# Design review: a nanobody against a bacterial GNAT acetyltransferase

The target was a bacterial protein of the GNAT acetyltransferase family, possibly a single domain of a longer chain. The nanobody's site lay across several β-strands and their adjoining loops.

Target sequence: MIQQNENGFSYLKGADILGEITFVPLASEQQIIADHTYVSPAARGQGIAKQLLDALAAYARENQVKIVPQCSYVQSMFDRHAEKYRDVIAGN

Starting nanobody: QVQLQESGGGLVQAGGSLRLSCAASGSTFSIRVTGWYRQAPGKEREFVAAIFTSGLLNYADSVKGRFTISRDNAKNTVYLQMNSLKPEDTAVYYCAVQVYVGGFTKYWGQGTQVTVSS

A model of the two together, with the target as the first chain:
């Protein structure tokens, strides 16, 4: 299951954290910097990173903030699926 | 680099209570999760309860309302209070921790036997 933390989301199974996505808030700019995405090697290939990014995108929509894609996973997903994430990608 | 010592197991009648303890030593600062698992003879090890450093608690459905996990940070100890015990709770109970140091690593205790007589 996905659990919201103070500055991120964790994918949990029982007493295990299988993956996480984190951000740094820039409240004065209505932005969050997606700075870290990690999935345990044994759990890779199960769509966990995508579920974590989708949770972060939902958070951004609910809080009316935009995502600055600093980590390479989020950069890649925003590049390949821009139509899905357009409303939450930080513009300049 | 984390050592775990379980205690508190034993024989108890159905409807009774036990409190298990899991004392952690070593590099305990890196612990992100402490959990309890159990394994009955001929069955797979199953999740029982977890406490996260965030304070989040997670329980298996079979123990909700009967078991309570808690933490005493001063003693580096996690407890499992087991109430309203049933014969099907009979198992070896294992403490486990997940630490994060450039990745997640799991450490296990040796286990403590809980036997619930009918």
């Amino acid at each position: 299951m996905i659990q919201q933390n103070e500055n991120g989301f964790s994918y949990l199974k029982g007493a295990d954290i299988l993956g996480e996505i984190t951000f740094v808030p820039l409240a004065s700019e209505q932005q969050i910097i997606a700075d870290h995405t990690y999935v345990s090697p044994a759990a890779r290939g199960q769509g966990i990173a995508k579920q974590l990014l989708d949770a972060l995108a939902a958070y951004a929509r609910e809080n009316q903030v935009k995502i600055v894609p600093q980590c390479s996973y989020v950069q890649s997903m925003f590049d390949r699926h821009a139509e899905k994430y357009r409303d939450v990608i930080a513009g300049n | 680099q984390v050592q775990l010592q379980e205690s508190g197991g034993g024989l108890v009648q159905a409807g009774g209570s036990l409190r298990l303890s899991c004392a952690a030593s070593g590099s305990t600062f890196s612990i992100r999760v402490t959990g309890w698992y159990r394994q009955a003879p001929g069955k797979e090890r199953e999740f029982v309860a977890a406490i996260f450093t965030s304070g989040l608690l997670n329980y298996a459905d079979s123990v909700k309302g009967r078991f309570t996990i808690s933490r005493d940070n001063a003693k580096n100890t996690v407890y499992l209070q087991m109430n309203s015990l049933k014969p099907e709770d009979t198992a070896v109970y294992y403490c486990a921790v997940q630490v994060y140091v450039g990745g997640f690593t799991k450490y296990w205790g040796q286990g403590t036997q809980v036997t619930v007589s009918s």

All structures were modeled, and every effect on binding is a computed estimate that no experiment has checked. Residues are numbered sequentially along each chain, without an antibody numbering scheme.

In the starting model, the nanobody's framework and CDRs surrounded target Gly14, Ala15, Asp16 and Ile17, with Gln3, Leu12, Glu20 and Tyr38 also in contact. Each step was made on the baseline, meaning the best design so far, and compared with it.

## 1. p.Tyr100Phe

Tyr100 in CDR3 rested against target Tyr38. Removing its hydroxyl left predicted binding essentially unchanged, and the baseline stayed. Phe100 made the same contact, suggesting that the hydroxyl contributed little.

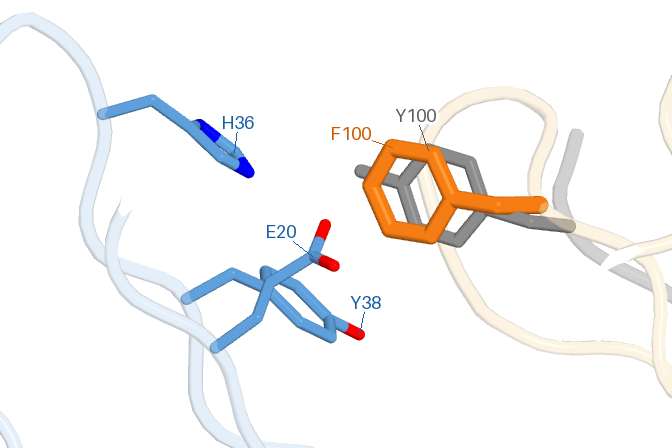
The p.Tyr100Phe swap, with the old side chain in gray, the new one in orange, and target Glu20, His36 and Tyr38 in blue. In every panel, a dashed line is a polar contact in that particular model; only those that persist from model to model count as bonds in the text.

## 2. p.Tyr100Phe/p.Phe104Tyr/p.Lys106Arg

In CDR3, Tyr100 touched target Tyr38, Phe104 lay against target Ile17 and Tyr38, and Lys106 formed a salt bridge with target Asp16. The combination brought a large predicted loss and was dropped. No reliable binding pose emerged. Since p.Tyr100Phe had been neutral alone, the added hydroxyl at 104 or the bulkier cation at 106 was the likelier cause.

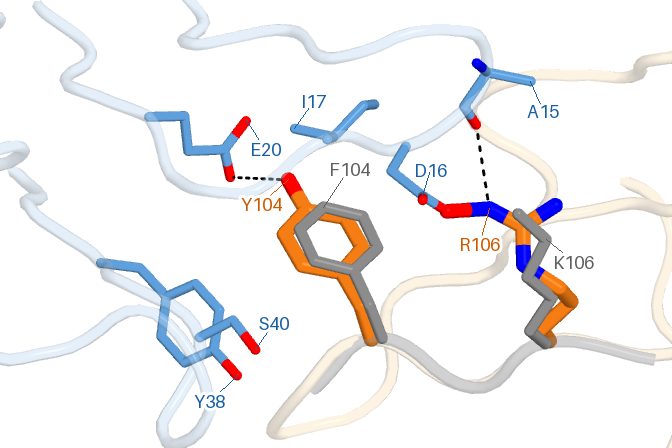
The p.Phe104Tyr/p.Lys106Arg swaps with target Asp16, Ile17, Tyr38 and their neighbors.

## 3. p.Gln98Tyr

Gln98 in CDR3 lay against target Asp16 and Ile17 and hydrogen-bonded to the Ile17 backbone. Tyrosine was predicted to destabilize the complex severely and was not kept. The nanobody could no longer be placed with confidence. A rigid ring probably could neither fit the space nor reproduce the amide's hydrogen bond.

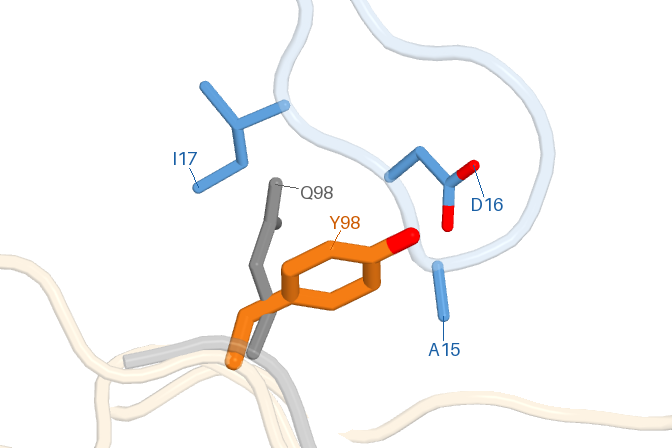
The p.Gln98Tyr swap beside target Ala15, Asp16 and Ile17.

## 4. p.Val33Asp

Val33 in CDR1 made nonpolar contact with target Ala15 and Ile17. The predicted loss was large, so valine stayed. The model gave no dependable pose, but burying a carboxylate against hydrocarbon side chains would plausibly cost it its hydration with nothing in return.

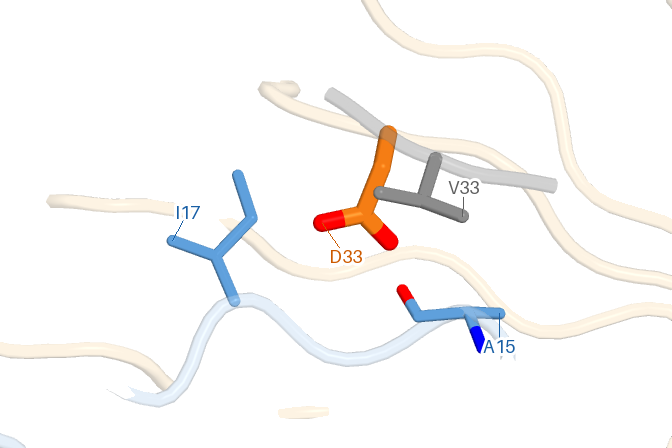
The p.Val33Asp swap with target Ala15 and Ile17.

## 5. p.Leu56Phe/p.Tyr100Phe/p.Thr105Glu

Leu56 in CDR2 touched target Gln3. In CDR3, Tyr100 met target Tyr38, while Thr105 had no lasting target contact. Together the swaps were predicted to stabilize the complex, and this design became the baseline.

Phe56 spread across target Met1, Gln3 and Leu12, and Phe100 reached target His36 as well as Tyr38. Glu105 found no steady partner, while framework Tyr37 gained a hydrogen bond to target Asp16. Broader coverage by the ring at 56 was a plausible explanation, although that swap was never tested alone.

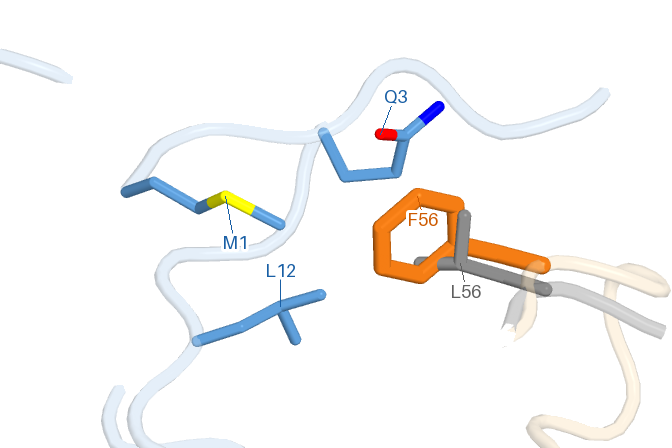
The p.Leu56Phe swap with target Met1, Gln3 and Leu12.

## 6. p.Gly35Glu

Gly35 in CDR1 only grazed target Ala15. Glutamate produced a large predicted loss and was rejected. The binding pose became uncertain. Glycine may have left room for the target loop, which a long, charged side chain would crowd.

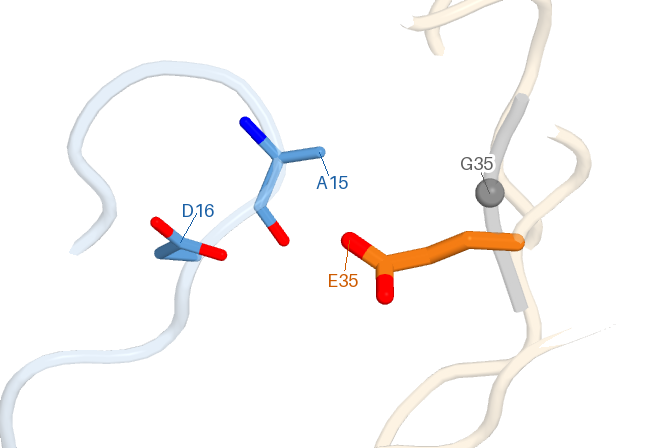
The p.Gly35Glu swap near target Ala15 and Asp16.

## 7. p.Phe52Leu

Phe52 in CDR2 sat against target Leu12 and Ile17. With leucine, predicted stability was about the same, and the baseline kept phenylalanine. Leu52 retained only the Leu12 contact, while binder Asn58 also settled against Leu12. That contact may have compensated for the smaller hydrophobic side chain.

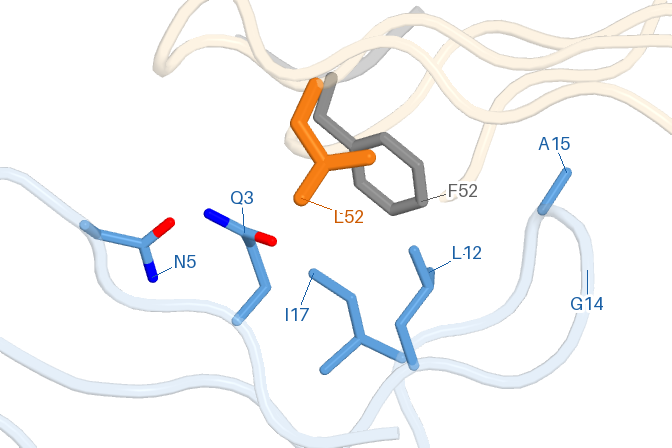
The p.Phe52Leu swap among target residues including Leu12, Ala15 and Ile17.

## 8. p.Thr53Asp

Thr53 in CDR2 made no persistent contact with the target. Aspartate gave a predicted gain and was carried forward. It had no steady target partner either, but neighboring Phe52 added a contact with target Ala15, and binder Tyr37 lost its hydrogen bond to target Asp16. These contacts did not clearly explain the result, which may have reflected CDR2 shape or overall charge.

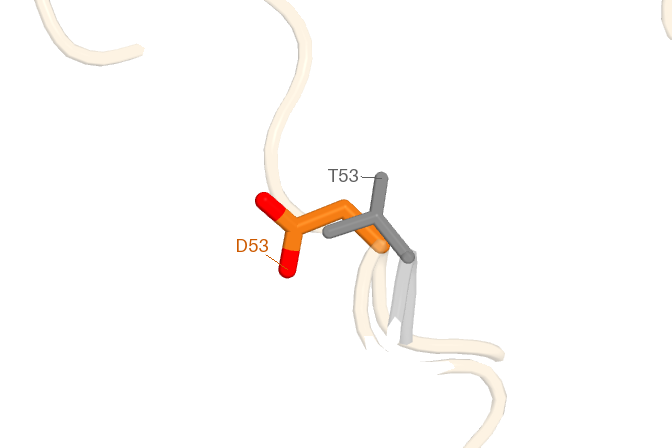
The p.Thr53Asp swap, with no target residue near enough to be drawn.

## 9. p.Arg32His

In this baseline, Arg32 of CDR1 leaned on target Ile17 and formed a salt bridge with target Glu20. Histidine was predicted to destabilize the complex greatly and was discarded. The salt bridge disappeared, His32 scarcely reached Ile17, and binder Phe52 lost contact with target Ala15. A shorter, mostly neutral side chain apparently could not replace arginine's reach and charge.

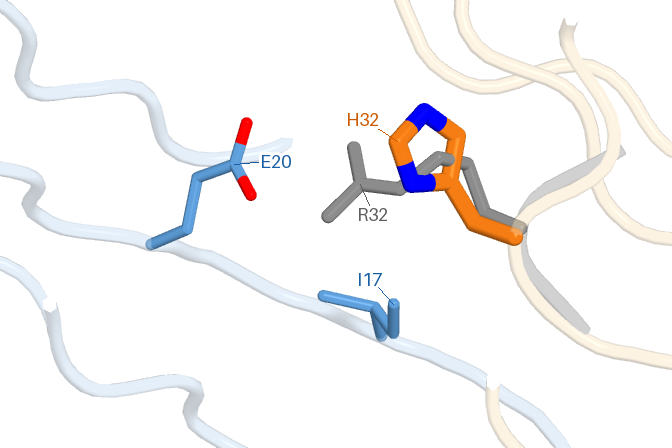
The p.Arg32His swap with target Ile17 and Glu20.

## 10. p.Val33Met

This step returned to binder Val33, which sat on target Ala15 and Ile17. A large predicted loss followed, leaving the baseline unchanged. Met33 touched only Ala15, and binder Arg32 also lost contact with Ile17. Hydrophobicity alone therefore seemed insufficient, and valine's compact, branched shape probably mattered too.

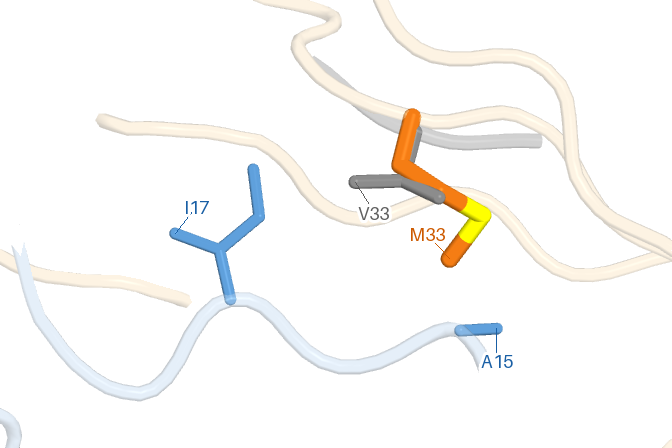
The p.Val33Met swap beside target Ala15 and Ile17.

## 11. p.Val33Leu/p.Phe100Trp/p.Gly102Tyr

Binder Val33 contacted target Ala15 and Ile17. In CDR3, Phe100 now rested on target Tyr38 alone, which Gly102 just brushed. The set was predicted to destabilize the complex strongly and was not adopted.

Leu33 touched target Ala15, Asp16 and Ile17, Trp100 met target His36 and Tyr38, and Tyr102 made no stable contact. Binder Phe52 came away from target Ala15. Crowding at 33 would fit the methionine result, but losing a flexible glycine could also have mattered, and this step did not separate the swaps.

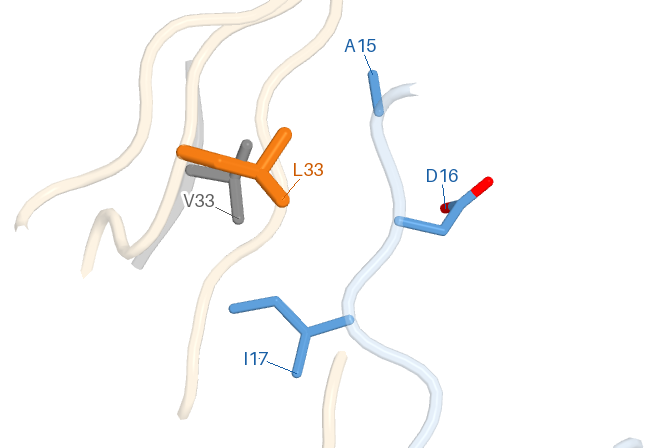
The p.Val33Leu swap with target Ala15, Asp16 and Ile17.

## 12. p.Gly35Gln/p.Phe56Leu/p.Asn58Phe

Binder Gly35 lightly touched target Ala15. In CDR2, Phe56 covered target Met1, Gln3 and Leu12, and Asn58 hydrogen-bonded to the backbone of target Gly14. The result was a large predicted loss, and none of the swaps was kept.

Gln35 pressed on Ala15 and hydrogen-bonded to its backbone, Leu56 met target Asn5, and Phe58 met Gln3, giving up the Gly14 bond. Binder Val33 and Ala50 lost Ala15, and framework Phe47 lost Gly14. The new hydrogen bond apparently could not offset a poorer fit around the target loop, though no single swap could be blamed.

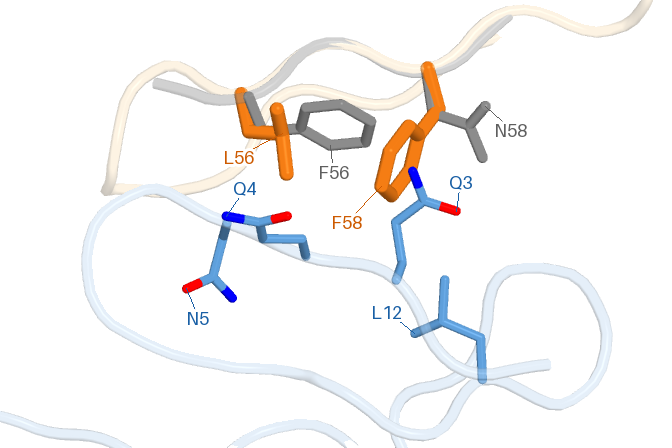
The p.Phe56Leu/p.Asn58Phe swaps with target Gln3, Gln4, Asn5 and Leu12, the old binder superimposed on the new pose.

## 13. p.Phe100Ile

The ring of binder Phe100 lay against target Tyr38. Isoleucine gave a predicted loss and was set aside. Ile100 lost Tyr38 and only skimmed target Glu20. Given the similar results for tyrosine and phenylalanine, this position seemed to favor a flat aromatic face over a branched aliphatic one.

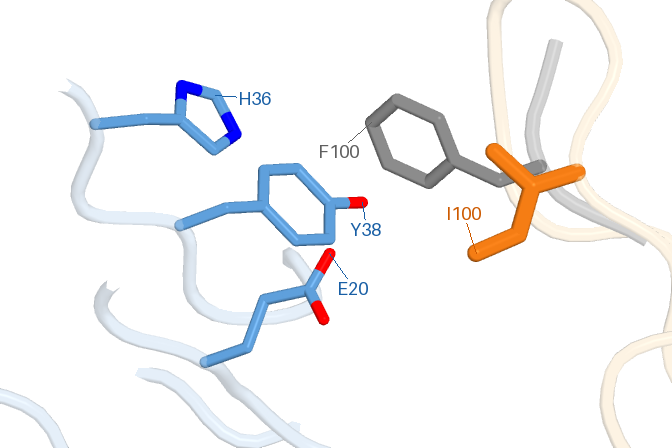
The p.Phe100Ile swap with target Glu20, His36 and Tyr38.

## 14. p.Phe100Trp

Binder Phe100, still against target Tyr38, was next exchanged for tryptophan. This swap was predicted to stabilize the complex and entered the baseline. Trp100 spanned target His36 and Tyr38, and binder Tyr37 regained its hydrogen bond to target Asp16. The larger indole probably covered this aromatic patch more fully. The loss in step 11 thus likely arose from the other swaps or their combination with tryptophan.

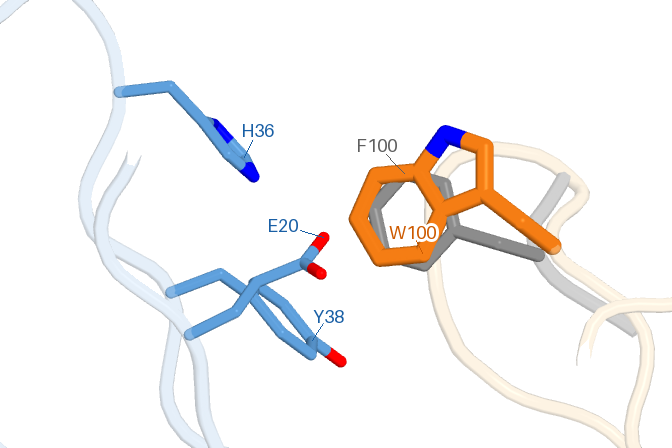
The p.Phe100Trp swap with target Glu20, His36 and Tyr38.

## 15. p.Phe104Val

Phe104 in CDR3 bridged target Ile17 and Tyr38. Shrinking it to valine brought a predicted loss, so the baseline held. Val104 touched only Tyr38. Binder Trp100 traded target His36 for Ile17 and Glu20, and the bond from binder Tyr37 to target Asp16 was lost. Tryptophan may have shifted toward the vacated space at the expense of its own fit.

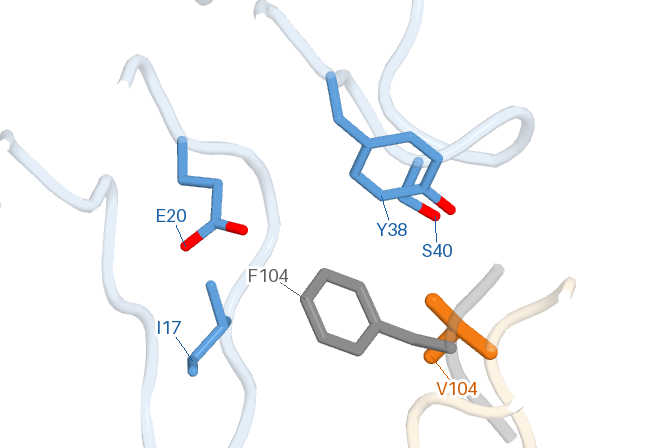
The p.Phe104Val swap with target Ile17, Glu20, Tyr38 and Ser40.

## 16. p.Arg32Gly/p.Asn58Gln/p.Phe104Leu

Binder Arg32 engaged target Ile17 and Glu20, Asn58 bonded to the target Gly14 backbone, and Phe104 covered target Ile17 and Tyr38. The predicted loss was large, and the design was dropped. There was no trustworthy pose to inspect. Removing the salt bridge was a likely contributor, as in step 9, but the longer amide and the missing ring could also have hurt.

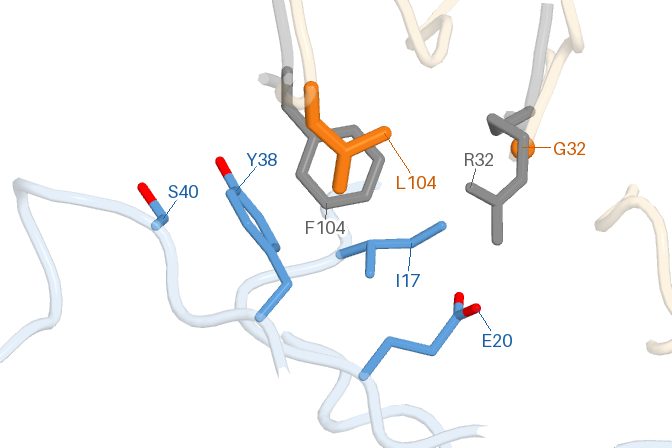
The p.Arg32Gly/p.Phe104Leu swaps with target Ile17, Glu20, Tyr38 and Ser40.

## 17. p.Phe52His/p.Gly103Leu/p.Phe104Asn

Binder Phe52 contacted target Leu12, Ala15 and Ile17. In CDR3, Gly103 grazed target Tyr38, and Phe104 lay on target Ile17 and Tyr38. These swaps were predicted to destabilize the complex sharply and were rejected. No convincing pose was found. Making both phenylalanines polar probably stripped hydrophobic cover from Ile17, although the glycine swap may have contributed.

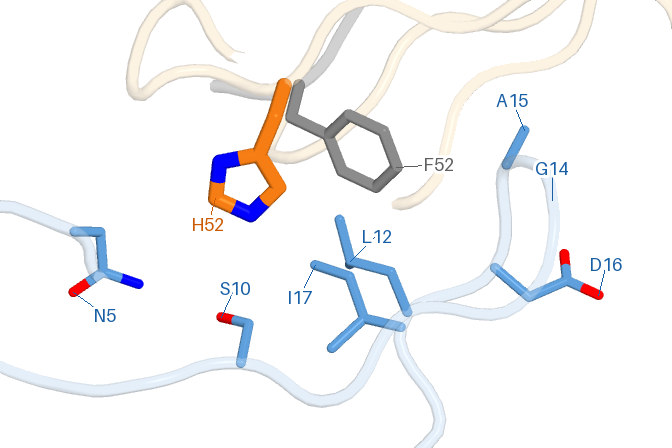
The p.Phe52His swap among target residues including Leu12, Ala15 and Ile17.

## The resulting design and what the predictions favor

The best design came from step 14 and carried p.Thr53Asp/p.Leu56Phe/p.Tyr100Trp/p.Thr105Glu. It showed a large predicted gain over the start, with a confidently modeled interface.

Final nanobody: QVQLQESGGGLVQAGGSLRLSCAASGSTFSIRVTGWYRQAPGKEREFVAAIFDSGFLNYADSVKGRFTISRDNAKNTVYLQMNSLKPEDTAVYYCAVQVWVGGFEKYWGQGTQVTVSS

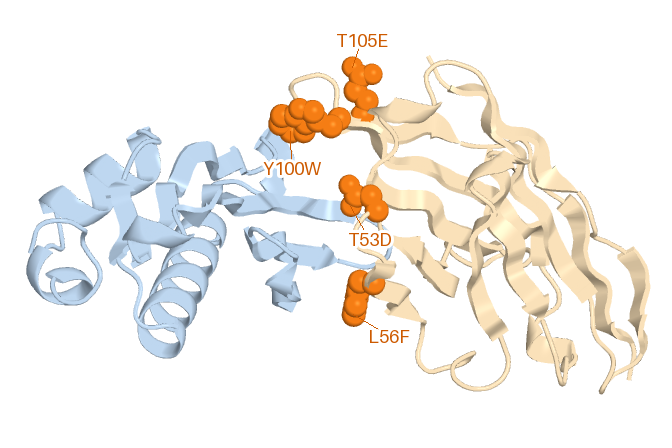
The final complex, with the target in pale blue, the binder in pale orange, and side chains that differ from the start as orange spheres.

The predictions favor a close fit around target Gly14 to Ile17. On the binder, that means compact Val33, no side chain at 35, and the amides of Asn58 and Gln98 bonding to the target backbone. Binder Tyr37, Phe47 and Ala50 complete this enclosure but were never varied. Positive charges meet the target's acids: binder Arg32 pairs with Glu20, and Lys106, never changed alone, pairs with Asp16.

Around this core, the models prefer broad hydrophobic side chains. Tryptophan at binder position 100 suits target His36 and Tyr38, and phenylalanine at 104 suits target Ile17 and Tyr38. Phenylalanine at 56 covers target Met1, Gln3 and Leu12, though its support comes only from combined swaps, and position 52 accepts phenylalanine or leucine. Binder Asp53 is favored without direct contact, while the contribution of Glu105 remains unresolved.

The predictions argue against charge or extra length at binder positions 33 and 35, a bulky ring at 98, removal of the arginine at 32, and small aliphatic replacements for the rings at 100 and 104.